A nanobody against the competence protein TfoX

A tryptophan, with its broad indole ring, sits on a helix at the site considered here on TfoX, a competence protein from Paenibacillaceae. The sequence used may be just one domain of the protein. All structures and outcomes below come from computation, and none has been measured.

Target: MLMKKTMGLKNIGAKTEPWLREVGVNGYNDLNRIGSVETYRRLKSMYPDKINLLALYALEAALWNIHWLELAPDVKEQLKHEAQAALANTHNSPD

Starting nanobody: QVQLQESGGGLVQAGGSLRLSCAASGNIFSIDNMGWYRQAPGKEREFVAAIFGYGRIIYADSVKGRFTISRDNAKNTVYLQMNSLKPEDTAVYYCASLNLKYWGQGTQVTVSS

Residues are numbered sequentially along each chain, without an antibody scheme. At the start, binder Phe47, Ala50, Phe52 and Leu98 surround that tryptophan, target Trp64, while binder Arg56 pairs with target Glu60. Every mutation is in the binder, and each trial modifies the baseline, the best design so far.

What happens when alanine 50 and tyrosine 54, both in CDR2, go to phenylalanine? The variant ranks worse, with no reliable pose. Ala50 lies against target Trp64, where a ring may not fit, while Tyr54, beside target Asn32, loses its hydroxyl. Either could be responsible.

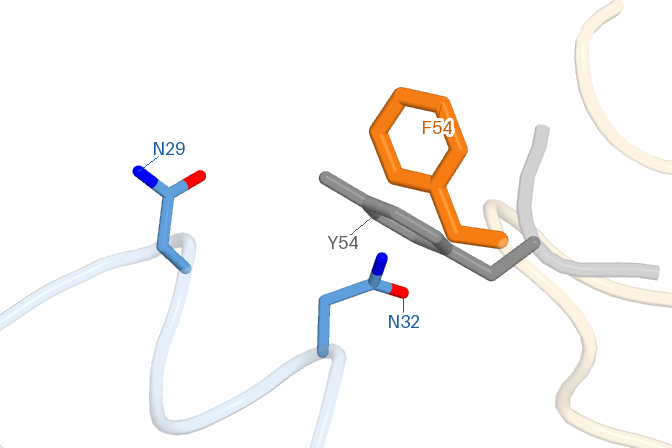
Tyrosine 54 to phenylalanine near target Asn29 and Asn32, with the old side chain gray, the new one orange and target residues blue. The close-ups each come from a single predicted structure, whose polar contacts are dashed; the text follows the consensus of the predictions, so the two can differ.

How does tyrosine 54 to phenylalanine fare with leucine 98 to lysine in CDR3? It scores below the baseline, and its placement is uncertain. Trading leucine for a charge beside target Trp64 may be costly, though the mutation at 54 could also contribute.

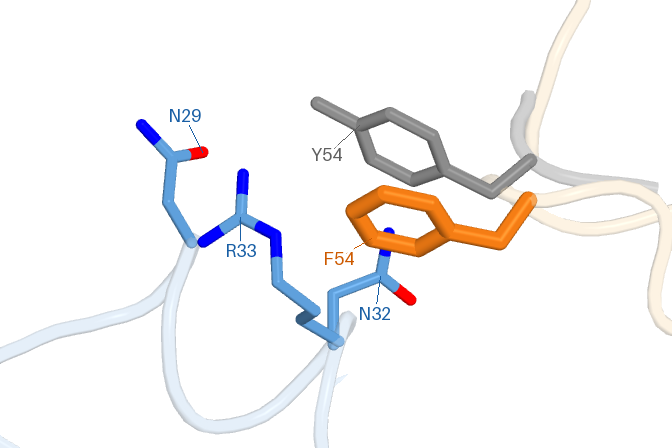
Tyrosine 54 to phenylalanine, laid onto the earlier pose, near target Asn29, Asn32 and Arg33.

What about phenylalanine 29 to serine in CDR1, with lysine 101 to arginine in CDR3? The pair ranks worse and yields no dependable pose. Neither original residue touches the target consistently, so contacts do not explain this.

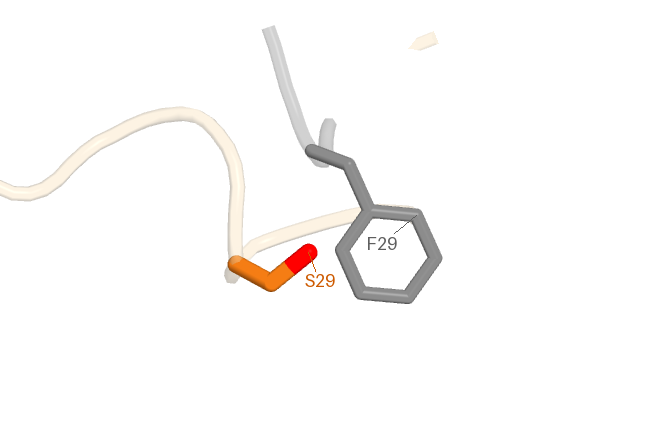
Phenylalanine 29 to serine, with no target residue close enough to draw.

What follows from leucine 98 to phenylalanine and asparagine 99 to tyrosine in CDR3? This design scores far above the baseline and replaces it. Phe98 reaches target Leu63 as well as Trp64. Asn99 had a backbone hydrogen bond with target Trp64 and lay against Asn65; Tyr99 bonds through its backbone to Asn65 and rests on target Tyr28.

Binder Asn33, Tyr59 and Lys101 also gain contacts with target Asn32, Gln78 and Asn65 respectively, while binder Phe47 leaves target Ala72. The rings plausibly cover more nonpolar surface, but neither can be credited alone.

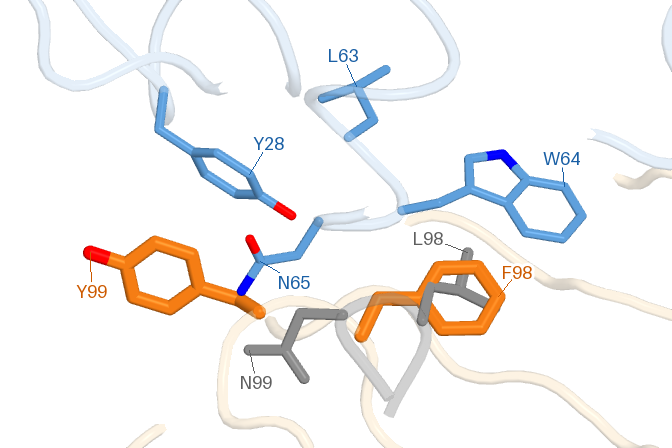
Asparagine 99 to tyrosine and leucine 98 to phenylalanine by target Tyr28, Leu63, Trp64 and Asn65, with the old binder laid onto the new pose.

Where do alanine 50 to methionine and tyrosine 54 to methionine place the design? It lands below the baseline. Met50 still touches target Trp64, but neighboring Phe52 no longer does, perhaps through crowding. Tyr54 now spans target Asn32, Arg33 and Gly35, whereas Met54 keeps only Arg33.

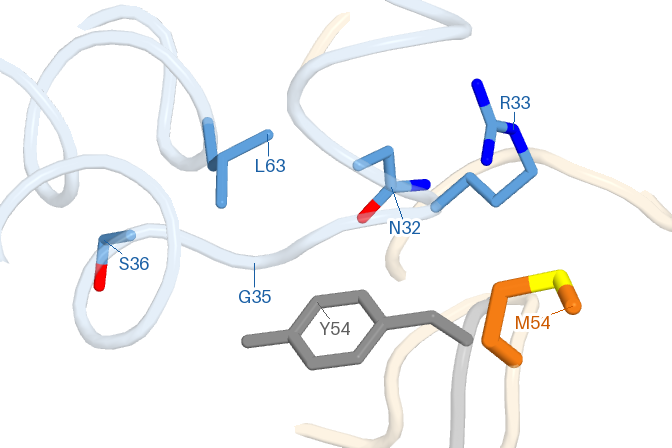
Tyrosine 54 to methionine near target Asn32, Arg33 and Gly35.

What is the effect of asparagine 33 to serine in CDR1, with phenylalanine 98 to tryptophan? The result ranks far worse, and no pose can be trusted. Binder Asn33 hydrogen-bonds to target Tyr28, Asn32 and the Leu63 backbone, which serine may be too short to reach. Tryptophan may also be too bulky beside target Leu63 and Trp64.

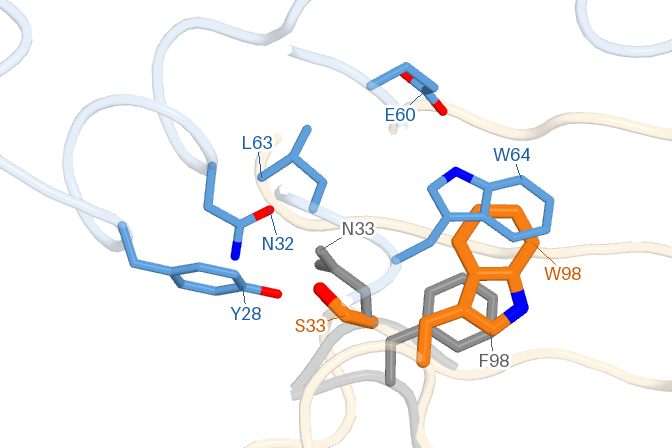
Phenylalanine 98 to tryptophan and asparagine 33 to serine, laid onto the earlier pose, near target Tyr28, Asn32, Leu63 and Trp64.

How do isoleucine 58 to valine in CDR2 and phenylalanine 98 to serine compare? They score far below the baseline, without a settled pose. Ile58 only grazes the target here. The likelier cause is that small, polar serine cannot cover target Leu63 and Trp64 as Phe98 does.

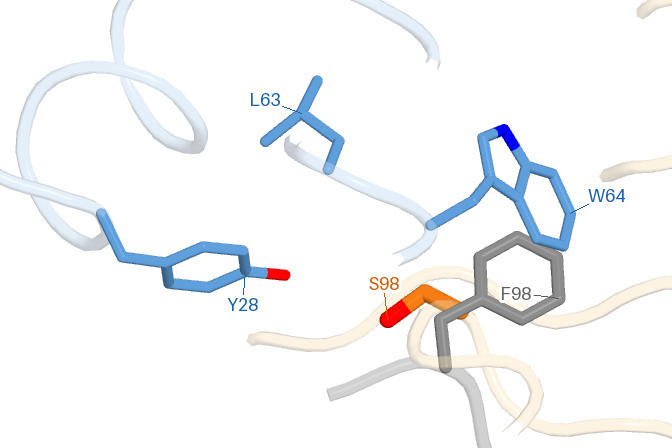
Phenylalanine 98 to serine near target Tyr28, Leu63 and Trp64.

What comes of asparagine 33 to tyrosine with lysine 101 to glutamine? The variant ranks far worse, and its position is unresolved. A ring may not fit where binder Asn33 makes its hydrogen bonds. Glutamine also removes the charge of Lys101, which lies along target Asn65 and bonds to its backbone.

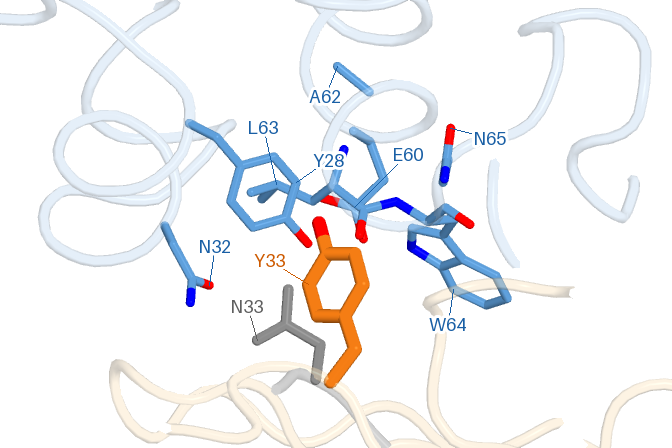
Asparagine 33 to tyrosine, laid onto the earlier pose, near target Tyr28, Asn32 and Leu63.

What if isoleucine 57 goes to threonine in CDR2, and phenylalanine 98 back to leucine? The design ranks far better and becomes the baseline. Ile57 had no stable contact, whereas the Thr57 backbone hydrogen-bonds to target Gln78. Leu98 keeps target Trp64 but gives up Leu63.

Binder Ile31 gains a backbone bond to target Tyr28, and binder Ile58 and Tyr99 settle against target Gln78 and Asn65 respectively. Binder Asn33 loses its bond to Tyr28, and Tyr54 eases off target Asn32. Since the new bond at 57 uses the backbone, threonine may act by repositioning CDR2, though the return of leucine could matter too.

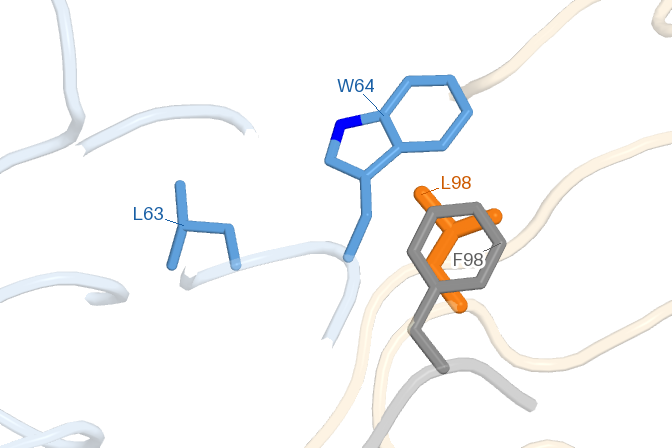
Phenylalanine 98 to leucine beside target Leu63 and Trp64.

How does isoleucine 58 to valine do alongside leucine 98 to methionine? It scores below the baseline. Val58 retains target Val75 and Gln78, and Met98 retains Trp64, but binder Ala50 loses touch with that ring. Flexible methionine may fit less snugly than branched leucine.

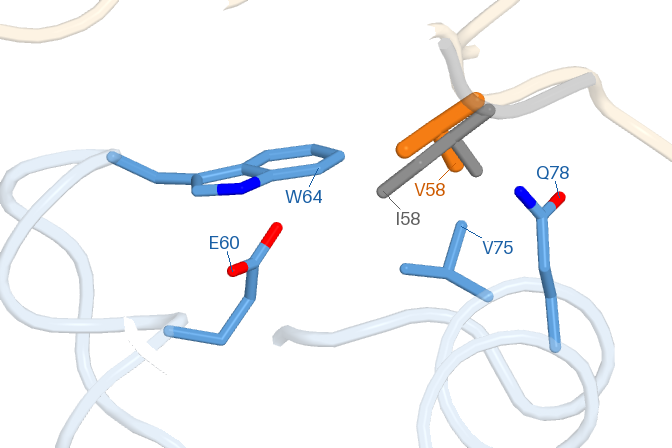
Isoleucine 58 to valine near target Trp64, Val75 and Gln78.

What do phenylalanine 52 to isoleucine and arginine 56 to aspartate do in CDR2? Together they rank far worse, leaving no credible pose. Arg56 forms salt bridges with target Glu60 and Glu82, which would be expected to repel aspartate. Isoleucine also removes an aromatic partner of target Trp64.

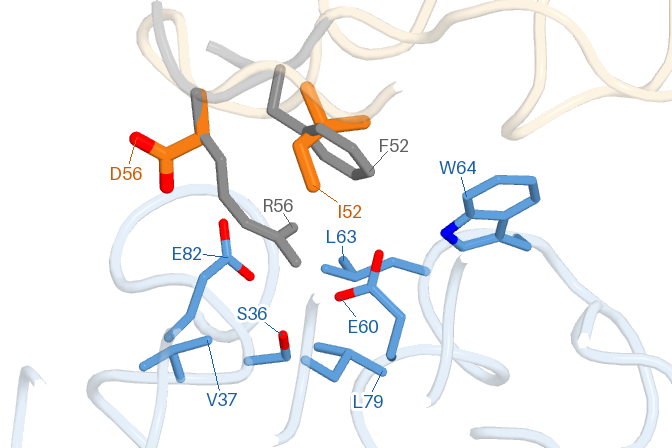
Arginine 56 to aspartate and phenylalanine 52 to isoleucine, laid onto the earlier pose, near target Glu60, Trp64 and Glu82.

What about tyrosine 59 to leucine in CDR2, with tyrosine 99 to threonine? The score falls far below the baseline, and the pose is in doubt. Tyr59 merely brushes target Asp74 and Gln78, while Tyr99 lies against target Tyr28 and Asn65, so losing the ring at 99 seems the larger cost.

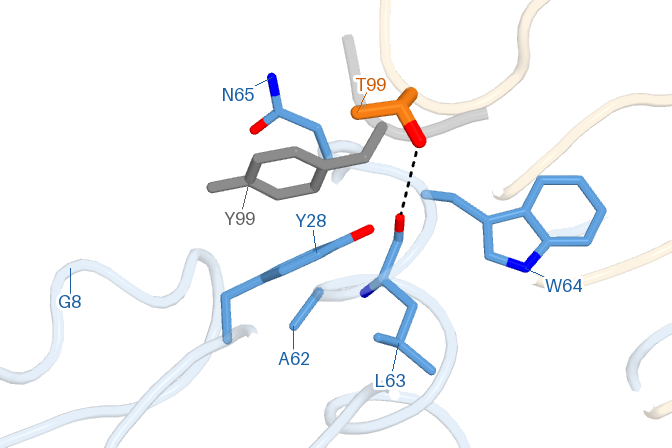
Tyrosine 99 to threonine near target Tyr28, Trp64 and Asn65.

How does the design respond to aspartate 32 to tyrosine in CDR1 and arginine 56 to serine? It ranks far worse, with no clear placement. Binder Asp32 has only a glancing contact with target Tyr28. Serine cannot bridge to target Glu60 and Glu82, a probable cost, although the added tyrosine may also interfere.

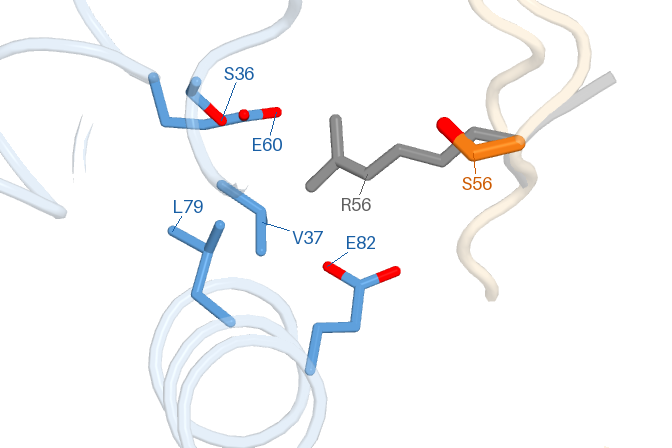
Arginine 56 to serine, laid onto the earlier pose, near target Glu60 and Glu82.

What results from tyrosine 54 to asparagine with isoleucine 58 to valine? The pair scores about level with the baseline, which stays. Position 54 trades faint contacts with target Asn32 and Arg33 for one with Gly35, and Val58 still meets target Val75 and Gln78. This suggests that valine is tolerated, and that position 98 drove the two earlier declines involving it.

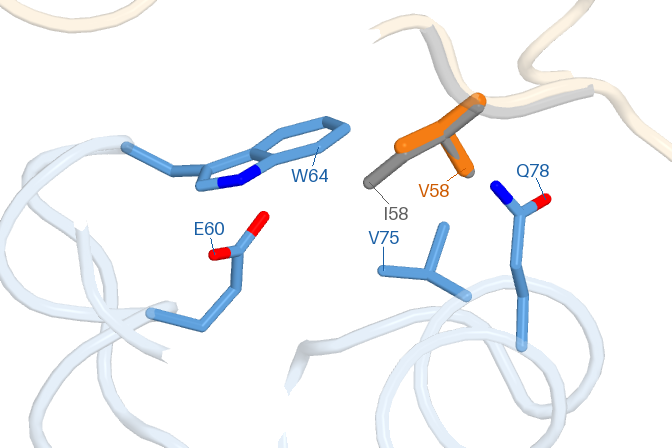
Isoleucine 58 to valine beside target Glu60, Trp64, Val75 and Gln78.

What happens with isoleucine 31 to valine and asparagine 33 to phenylalanine in CDR1? The variant scores far below the baseline and has no convincing pose. Valine could in principle keep the backbone bond from Ile31 to target Tyr28, but phenylalanine cannot reproduce the side-chain bond from binder Asn33 to target Asn32.

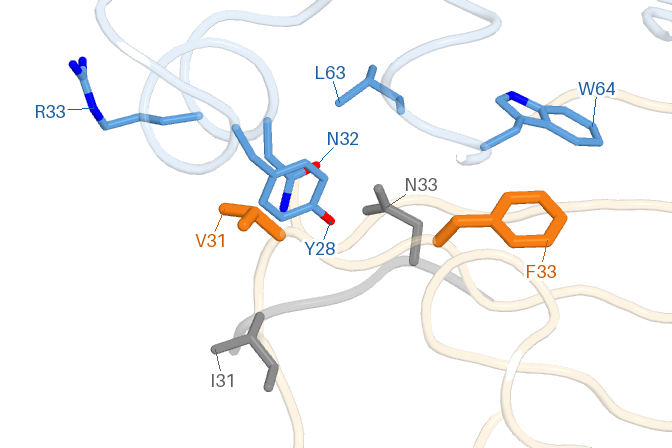
Asparagine 33 to phenylalanine and isoleucine 31 to valine, laid onto the earlier pose, near target Tyr28 and Asn32.

Where do isoleucine 31 to threonine and aspartate 32 to methionine rank? They rank worse than the baseline. The backbone bond at 31 moves from target Tyr28 to Asn32, and Met32 finds no lasting contact. Binder Tyr54 regains target Asn32, but Phe52 loses Trp64, suggesting a less favorable seating of the loops.

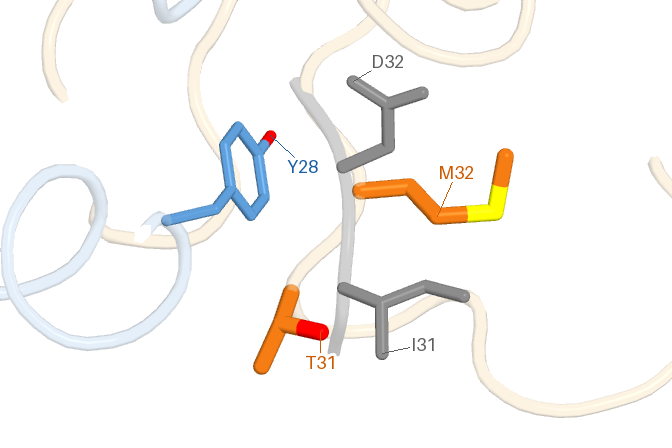
Isoleucine 31 to threonine and aspartate 32 to methionine near target Tyr28.

The best design overall carries isoleucine 57 to threonine and asparagine 99 to tyrosine. It ranks far better than the start, with a confidently predicted interface.

Final nanobody: QVQLQESGGGLVQAGGSLRLSCAASGNIFSIDNMGWYRQAPGKEREFVAAIFGYGRTIYADSVKGRFTISRDNAKNTVYLQMNSLKPEDTAVYYCASLYLKYWGQGTQVTVSS

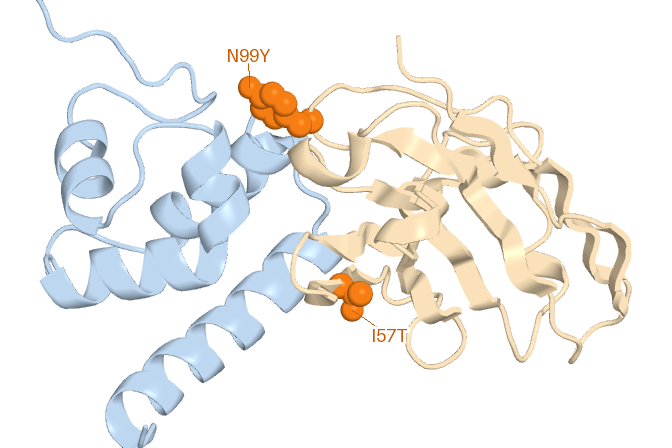
The final complex, with the target pale blue, the binder pale orange and side chains that differ from the start as orange spheres.

The predictions favor enclosing target Trp64 with nonpolar side chains: framework Phe47, a small Ala50, aromatic Phe52 and Leu98. Around that core they favor Tyr99 against target Tyr28 and Asn65, Lys101 along Asn65, the compact amide of binder Asn33 bonding to target Asn32, and positive Arg56 between target Glu60 and Glu82. Thr57 and isoleucine or valine at 58 suit the helix bearing target Val75 and Gln78, while Ile31 supplies a backbone bond to target Tyr28.

Because mutations came in pairs, these preferences are inferences. The predictions argue against bulk at 50, a polar or oversized residue at 98, replacing the amide at 33, removing the ring at 99, and losing or reversing the charge at 56.